# Tuning a minibinder against a bacterial deaminase-reductase domain protein

The target is a bacterial bifunctional deaminase-reductase C-terminal domain-containing protein.

Target sequence: MTATYTFDVFSSLDGYGGVSGGDWGGYWGKQGPELLDHRLALYDSEQRMIFGANTYRAFAQMLASSTEESEVRDPWVTRMRSLPATVVSTTLEGPLDWPDATIVSGDAVDIVARLKQESDVPLRSHGSLSMNRALMAAGLVDRLQVTLFPVITGKTGDDPIFQGAADFDLELLENRTLDGDIQELIYRPTLH

Starting binder sequence: ESIMEKVRKYPWMVSPELQHKLDILAYKYEKYEKENDKKKLKKVLKAAKELLKEVKEKGDPRLKEMIKDIEELIKKIEEKLK

Predicted complex (target, then binder):
Amino acid sequence: MTATYTFDVFSSLDGYGGVSGGDWGGYWGKQGPELLDHRLALYDSEQRMIFGANTYRAFAQMLASSTEESEVRDPWVTRMRSLPATVVSTTLEGPLDWPDATIVSGDAVDIVARLKQESDVPLRSHGSLSMNRALMAAGLVDRLQVTLFPVITGKTGDDPIFQGAADFDLELLENRTLDGDIQELIYRPTLH
Amino acid sequence: ESIMEKVRKYPWMVSPELQHKLDILAYKYEKYEKENDKKKLKKVLKAAKELLKEVKEKGDPRLKEMIKDIEELIKKIEEKLK
């Protein structure tokens, strides 16, 4: 039996993960207490975080610009940092500023397939769109978790989430509405 | 109307980073106020004053509502503390 791999991503309604100007948009300003409480609770479970290099660098920069006592840091980011992490990178060198982190070089499909066989806990990734597209095409993504924000970014959208992905059918596993207008959708993807 | 509810109505393209900071402070204010945790409320107050300074230094007239809402947050915290 292999560990469950979740691809976790925030999205505009029109399928973008960010905005022009190099910023992910701060939840497009739509977060509320239900979203924040829910995100925090997601990291109470034992799990291993999987990062591509760019996603790791983004979190590391956020953490370096604040402390655990900082009142402007998202509480769930602090909790996530306490989880074990595997960073897939050929350019990062240790030690990482993450208490329990391992850097692994190589093909992400091979690395994640091995981790799914070996891990006693579920795997969760954020971002790393090219890595996750490859993992989806290899049939390694068990859960696609999309937090869908109530914005259309037709002029400013950046980082298309699914453009260039393979074709999939989706089975709805879970859904919830947060703060009245945010939709969290969790799907099982089946490759065509 | 809570500060978090007001922040959700801002034009999200003006300053996402500053808007995010205010939203997290408002979220923590509500949590610590319900818990009656004055030590943590003092930390939120300090961070809100730092954020007010940062937003004012931008000098952007589109941030006038954010300035008013940060000032409201500061007043609410100060009232809770004494």

Every structure and binding outcome described here comes from computational prediction, not from measurement.

## 1. Glu17→Lys

In the starting design, our first reference, Glu17 on the binder's second helix lies near another negative charge, the target's Asp23. What happens when Glu17→Lys reverses the binder's charge here?

Result: The candidate is predicted to bind far more weakly and is set aside. No reliable bound arrangement emerges, so contacts cannot explain the loss. Reversing an apparently repulsive charge is not automatically helpful.

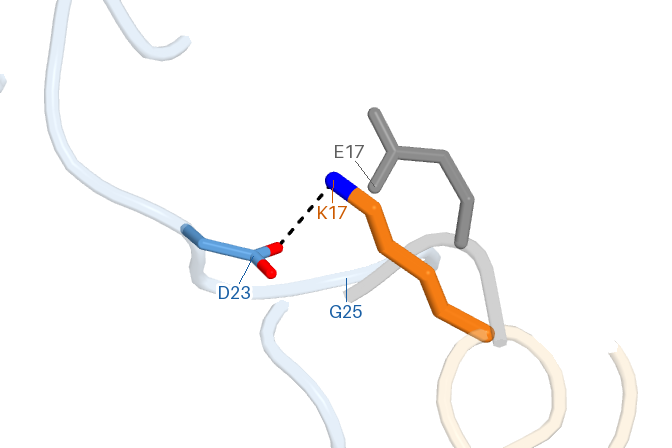
Glu17→Lys near target Asp23 and Gly25, with the old side chain gray, the new one orange and target residues blue. Only one of the repeated predictions is pictured each time, with dashes for its possible hydrogen bonds; a bond that most other predictions lack is treated as absent in the text.

## 2. Val7→Ile and Tyr27→Asn

Binder Val7, on the first helix, grazes target Gly29. Binder Tyr27, on the second, rests against target Pro33 and Leu36 and hydrogen-bonds to Asp37. How do Val7→Ile and Tyr27→Asn fare together?

Result: Computed binding goes down sharply, and the reference stays. The binder can no longer be placed with confidence. Losing the aromatic ring is a plausible cause, but the two substitutions are not separated.

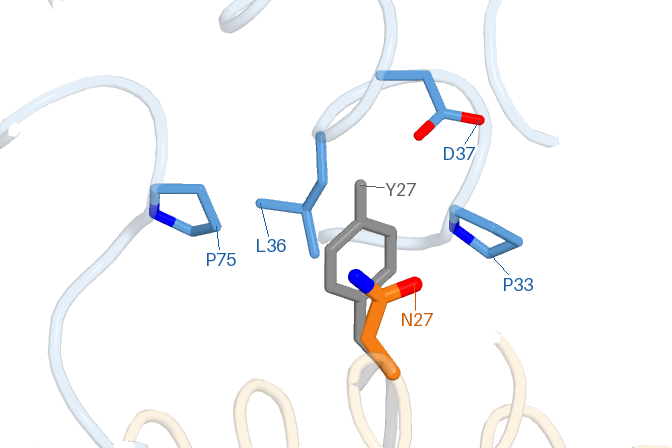
Tyr27→Asn, laid onto the reference pose, beside target Pro33, Leu36 and Asp37.

## 3. Lys9→Asn

Lys9, on the binder's first helix, makes no lasting contact with the target. Does removing its charge through Lys9→Asn matter?

Result: Predicted binding is about the same, so the substitution is not kept. Asn9 brushes target Lys30, and contacts appear elsewhere, including binder Glu17 against target Trp24 and binder Gln19 against target Lys30. These additions bring no evident advantage.

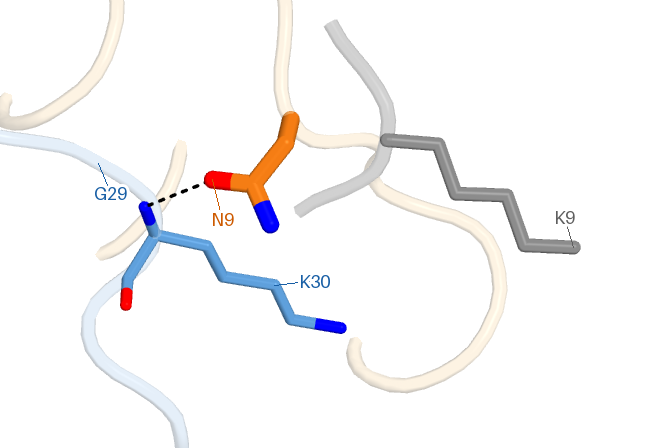
Lys9→Asn with target Gly29 and Lys30.

## 4. Gln19→Lys

The binder's Gln19, on the second helix, only skims target Gly29. What does the longer, positively charged side chain of Gln19→Lys do?

Result: This candidate is predicted to bind much more weakly and is dropped. It yields no dependable pose to inspect. Lysine's charge or length may be hard to accommodate so near the target's backbone.

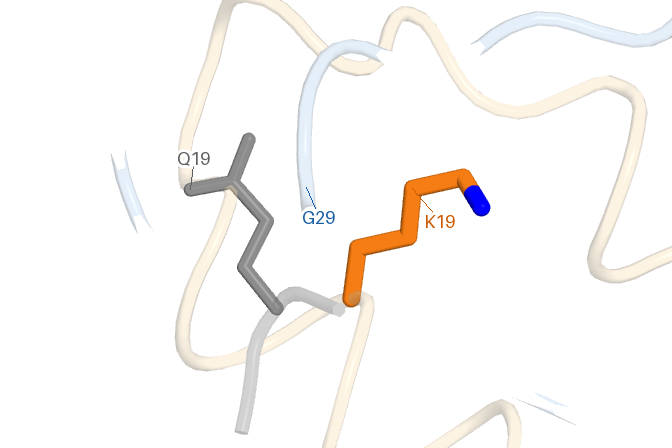
Gln19→Lys beside target Gly29.

## 5. Lys43→Gln

From the binder's third helix, Lys43 leans on Glu71 in a target loop. Can the neutral amide of Lys43→Gln do the same job?

Result: Computed binding goes down, and lysine stays. Gln43 still lies against target Glu71, which suggests that lysine offers an electrostatic attraction in addition to simple contact.

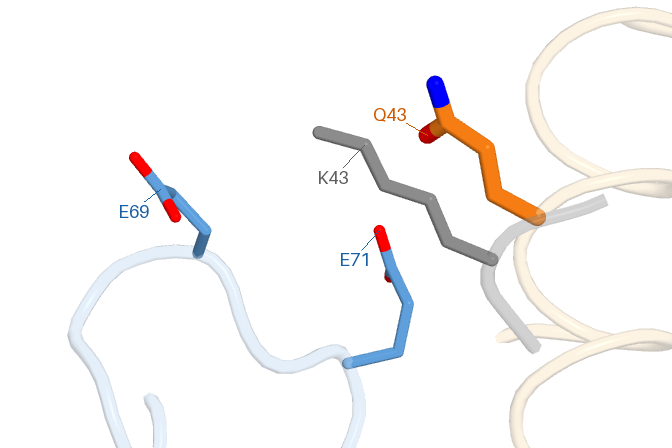
Lys43→Gln near target Glu69 and Glu71.

## 6. Asp23→Ile

The binder's Asp23, on the second helix, touches target Gln31 and hydrogen-bonds to it. What follows when Asp23→Ile trades that polar group for a branched hydrocarbon?

Result: The candidate is predicted to bind more tightly and becomes the reference. Ile23 sits against target Gly29 and Gln31. Binder Gln19 now hydrogen-bonds to the backbone of target Gly29, and binder Arg8 reaches target Gln31. Glycine leaves its backbone exposed, and covering it with a nonpolar group probably costs less than stripping water from an aspartate.

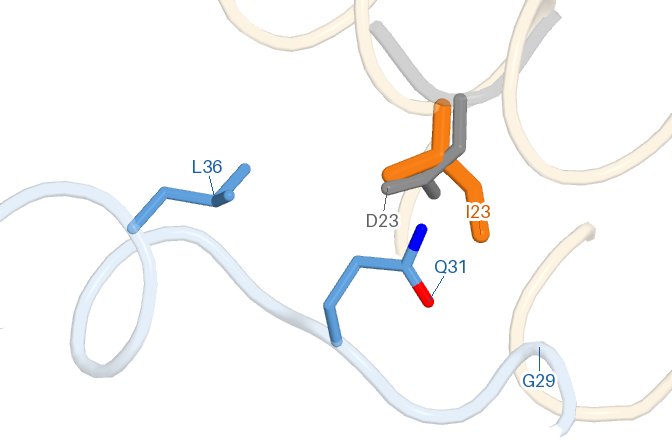
Asp23→Ile among target Gly29, Gln31 and Leu36.

## 7. Met4→Trp

Met4, on the binder's first helix, covers target Gly32 and Pro33. Does the much larger side chain of Met4→Trp make a difference?

Result: Computed binding holds roughly level, and methionine remains. Trp4 covers the same residues, while binder Arg8 loses its packing against target Lys30 and Gln31. The site seems to have room for extra bulk without rewarding it.

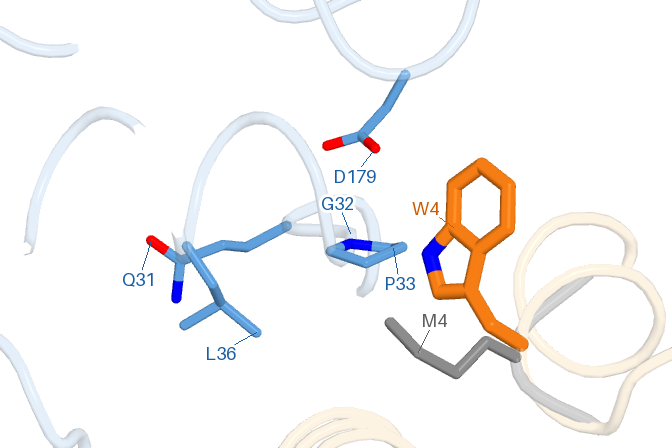
Met4→Trp with target Gly32, Pro33 and their neighbors.

## 8. Lys28→Arg

Binder Lys28, on the second helix, lies along target Glu71, forming a salt bridge with its side chain and a hydrogen bond to its backbone. How does Lys28→Arg compare?

Result: There is little change in predicted binding, and the reference keeps lysine. Arg28 preserves those interactions and adds a hydrogen bond to the backbone of target Arg73. Either long, positive side chain appears to suit this loop.

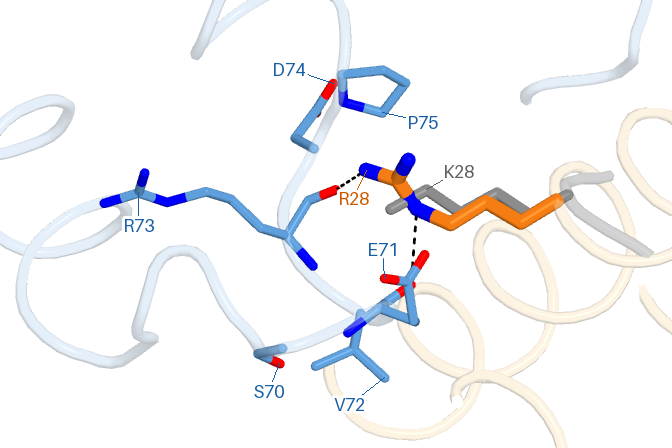
Lys28→Arg beside the target stretch from Ser70 to Pro75.

## 9. His20→Asn and Tyr27→Ala

On the binder's second helix, His20 touches target Gly26 and Tyr27 and hydrogen-bonds to Gln31. The binder's own Tyr27 meets target Pro33, Leu36 and Asp37. What comes of combining His20→Asn with Tyr27→Ala?

Result: Computed binding goes down steeply, and neither substitution is kept. The prediction gives no trustworthy complex. Removing both rings probably takes away much of the helix's contact surface, though each one's share is unknown.

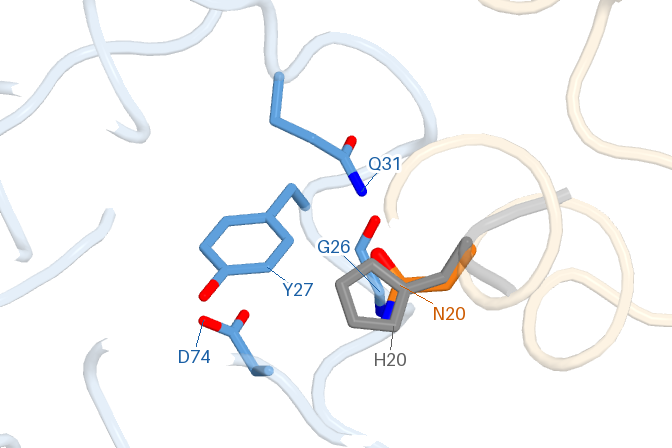
His20→Asn, laid onto the reference pose, with target Gly26, Tyr27, Gln31 and Asp74.

## 10. Lys9→Asn and Glu33→Asp

Neither Lys9 on the binder's first helix nor Glu33 on its second is in steady contact with the target. What is the effect of pairing Lys9→Asn with Glu33→Asp?

Result: The candidate is predicted to bind more tightly, and both substitutions enter the reference. Neither new residue engages the target consistently. Elsewhere, binder Pro16 gains target Gly26, binder His20 replaces Trp12 against target Trp28, and binder Glu17 no longer sits close to target Asp23.

These shifts do not clearly explain the gain. Lys9→Asn alone makes no difference in the starting design, which hints at Glu33→Asp or the combination, but the reference has since changed.

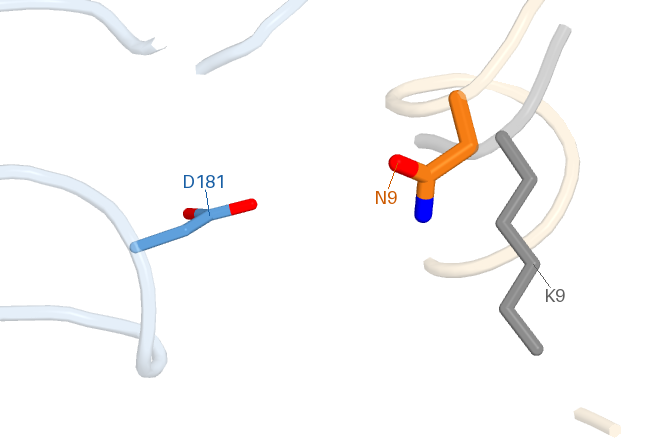
Lys9→Asn shown with target Asp181.

## 11. Tyr27→His

Binder Tyr27 still lies against target Pro33 and Leu36 and hydrogen-bonds to Asp37. Can the smaller ring of Tyr27→His fill that role?

Result: The candidate is predicted to bind far more weakly, so tyrosine stays. His27 keeps the same partners, but the binder shifts: its Trp12 leaves target Thr153, and its His20 loses target Asp74. Perhaps the shorter side chain reaches Asp37 only by pulling the rest of the interface out of position.

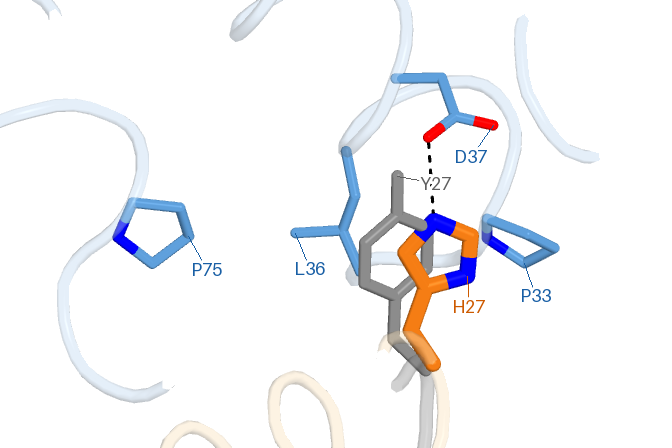
Tyr27→His beside target Pro33, Leu36, Asp37 and Pro75.

## 12. Gln19→Ser

In the current reference, binder Gln19 rests on target Gly29. What does shortening it through Gln19→Ser do?

Result: Computed binding is essentially unchanged, and glutamine is retained. Ser19 hardly reaches Gly29, and nearby contacts reshuffle, with binder Trp12 replacing His20 against target Trp28. Since serine is tolerated and lysine earlier is not, avoiding a long, positive side chain may matter more here than the contact itself.

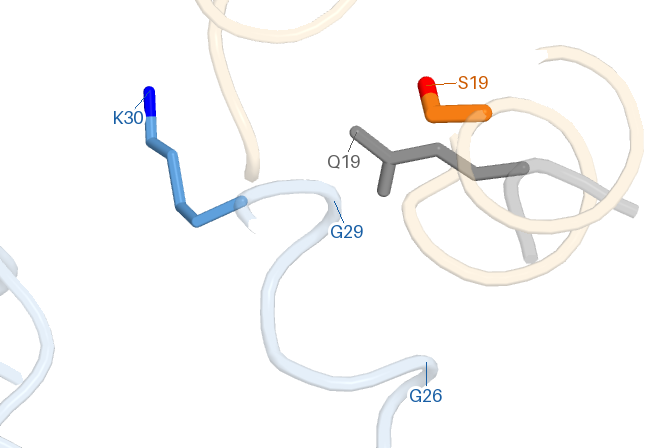
Gln19→Ser near target Gly26, Gly29 and Lys30.

## 13. Met4→Trp and Ile24→Asn

Binder Met4 covers target Gly32 and Pro33, while Ile24, on the binder's second helix, nestles among target Leu36, Val72, Asp74 and Pro75. How does a candidate with Met4→Trp and Ile24→Asn perform?

Result: Computed binding goes down by a wide margin, and the reference stands. Trp4 keeps methionine's partners. Asn24 hydrogen-bonds to target Asp74 and the backbone of Val72 but loses Leu36 and Pro75. Because Met4→Trp alone is neutral in an earlier reference, Ile24→Asn is the likelier cause: its hydrogen bonds apparently cannot replace hydrophobic packing.

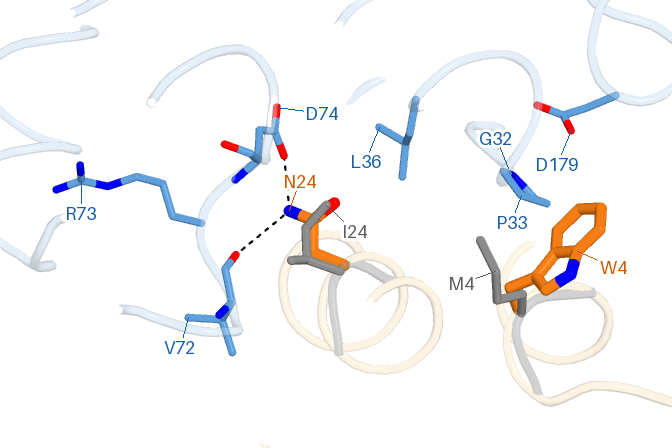
Ile24→Asn and Met4→Trp with target Gly32, Pro33, Leu36, Val72 and Asp74.

## 14. His20→Arg

Binder His20 now sits against target Trp28, Met62 and Asp74, hydrogen-bonding to the last. What happens when His20→Arg brings a full positive charge to this spot?

Result: The candidate is predicted to bind more weakly and is not adopted. Arg20 touches only Met62 and forms no salt bridge with Asp74. Binder Ile23 also loses target Gly29, and binder Ile24 loses target Leu36. Arginine is probably too long for a space that suits a compact ring.

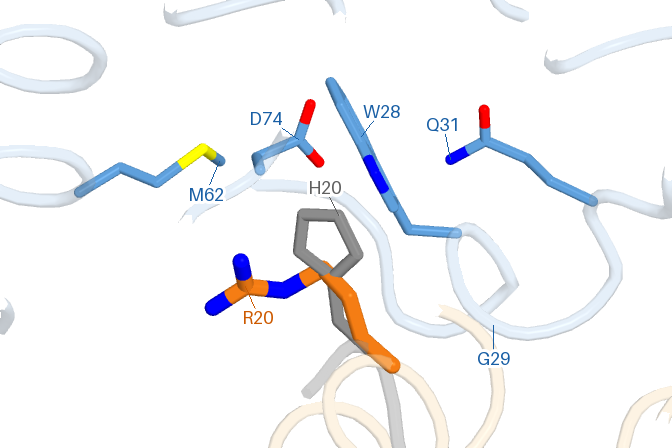
His20→Arg among target Trp28, Met62 and Asp74.

## 15. Met4→Ile and Ile23→Ser

Binder Met4 lies over target Gly32 and Pro33, and binder Ile23 over target Gly29. Where do Met4→Ile and Ile23→Ser lead?

Result: Computed binding goes down, so both are discarded. Ile4 holds the same partners, whereas Ser23 touches target Gln31 instead of Gly29. This fits a preference for a nonpolar residue at position 23, although a contribution from Met4→Ile cannot be excluded.

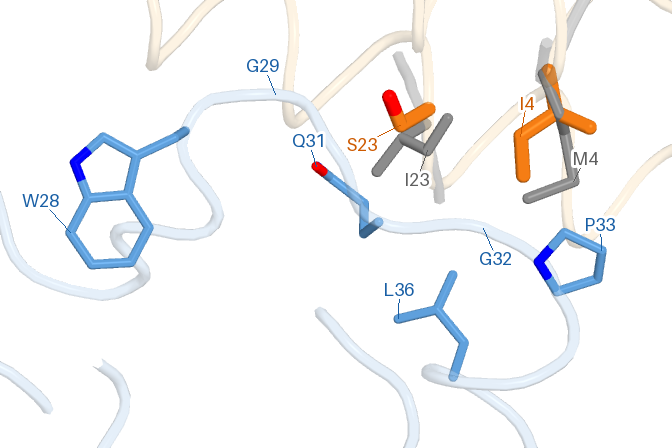
Met4→Ile and Ile23→Ser with target Gly29, Gln31, Gly32 and Pro33.

## 16. Met4→Leu and Tyr10→Asp

Binder Met4 contacts target Gly32 and Pro33, and Tyr10, in the loop after the binder's first helix, lightly brushes target Lys30. What do Met4→Leu and Tyr10→Asp do together?

Result: This candidate is predicted to bind much more weakly, leaving the reference in place. Leu4 retains only Pro33, Asp10 has no stable target partner, and the backbone of binder Arg8 loses its hydrogen bond to target Lys30. Tyrosine may help shape the binder near Arg8, but either substitution could be responsible.

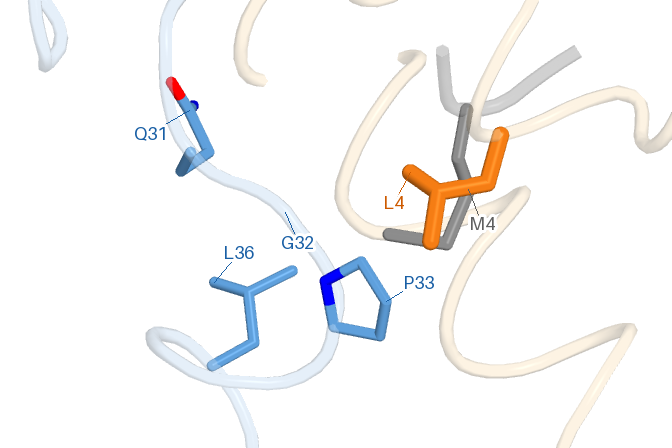
Met4→Leu beside target Gln31, Gly32, Pro33 and Leu36.

## The final design and what the target wants

The best design is candidate 10, which carries Lys9→Asn, Asp23→Ile and Glu33→Asp. It is predicted to bind far more tightly than the starting design, with a confidently modelled interface.

Final binder sequence: ESIMEKVRNYPWMVSPELQHKLIILAYKYEKYDKENDKKKLKKVLKAAKELLKEVKEKGDPRLKEMIKDIEELIKKIEEKLK

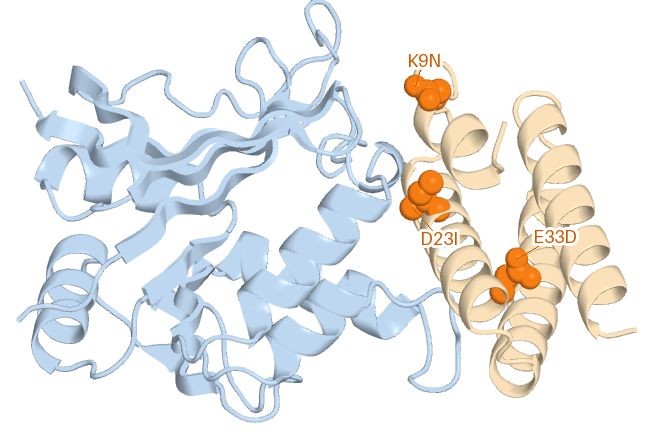
The final complex, with the target pale blue, the binder pale orange and side chains that differ from the start as orange spheres.

The predictions favor an interface carried by the binder's second helix. Position 20 suits a compact histidine that hydrogen-bonds to target Asp74. Positions 23 and 24 suit nonpolar side chains, with Ile23 covering target Gly29 and Ile24 fitting among target Leu36, Val72 and Pro75. Position 27 favors tyrosine, which spans target Pro33, Leu36 and Asp37. Around target Glu71, the predictions favor positive binder residues: lysine or arginine at 28, and lysine at 43.

Elsewhere, binder Arg8 holds target Lys30 and Asp181, and binder Trp12 lies against target Gly26, Tyr27, Val151 and Thr153, though neither is tested by substitution. Binder position 4 accepts methionine or tryptophan, and position 19 glutamine or serine. Positions without direct contacts, such as 9 and 33, can also affect computed binding.

The predictions disfavor lysine at binder positions 17 and 19, arginine at 20, histidine at 27 and glutamine at 43. Less certainly, they argue against polar residues at 23 and 24, removing the ring at 27, and aspartate at 10.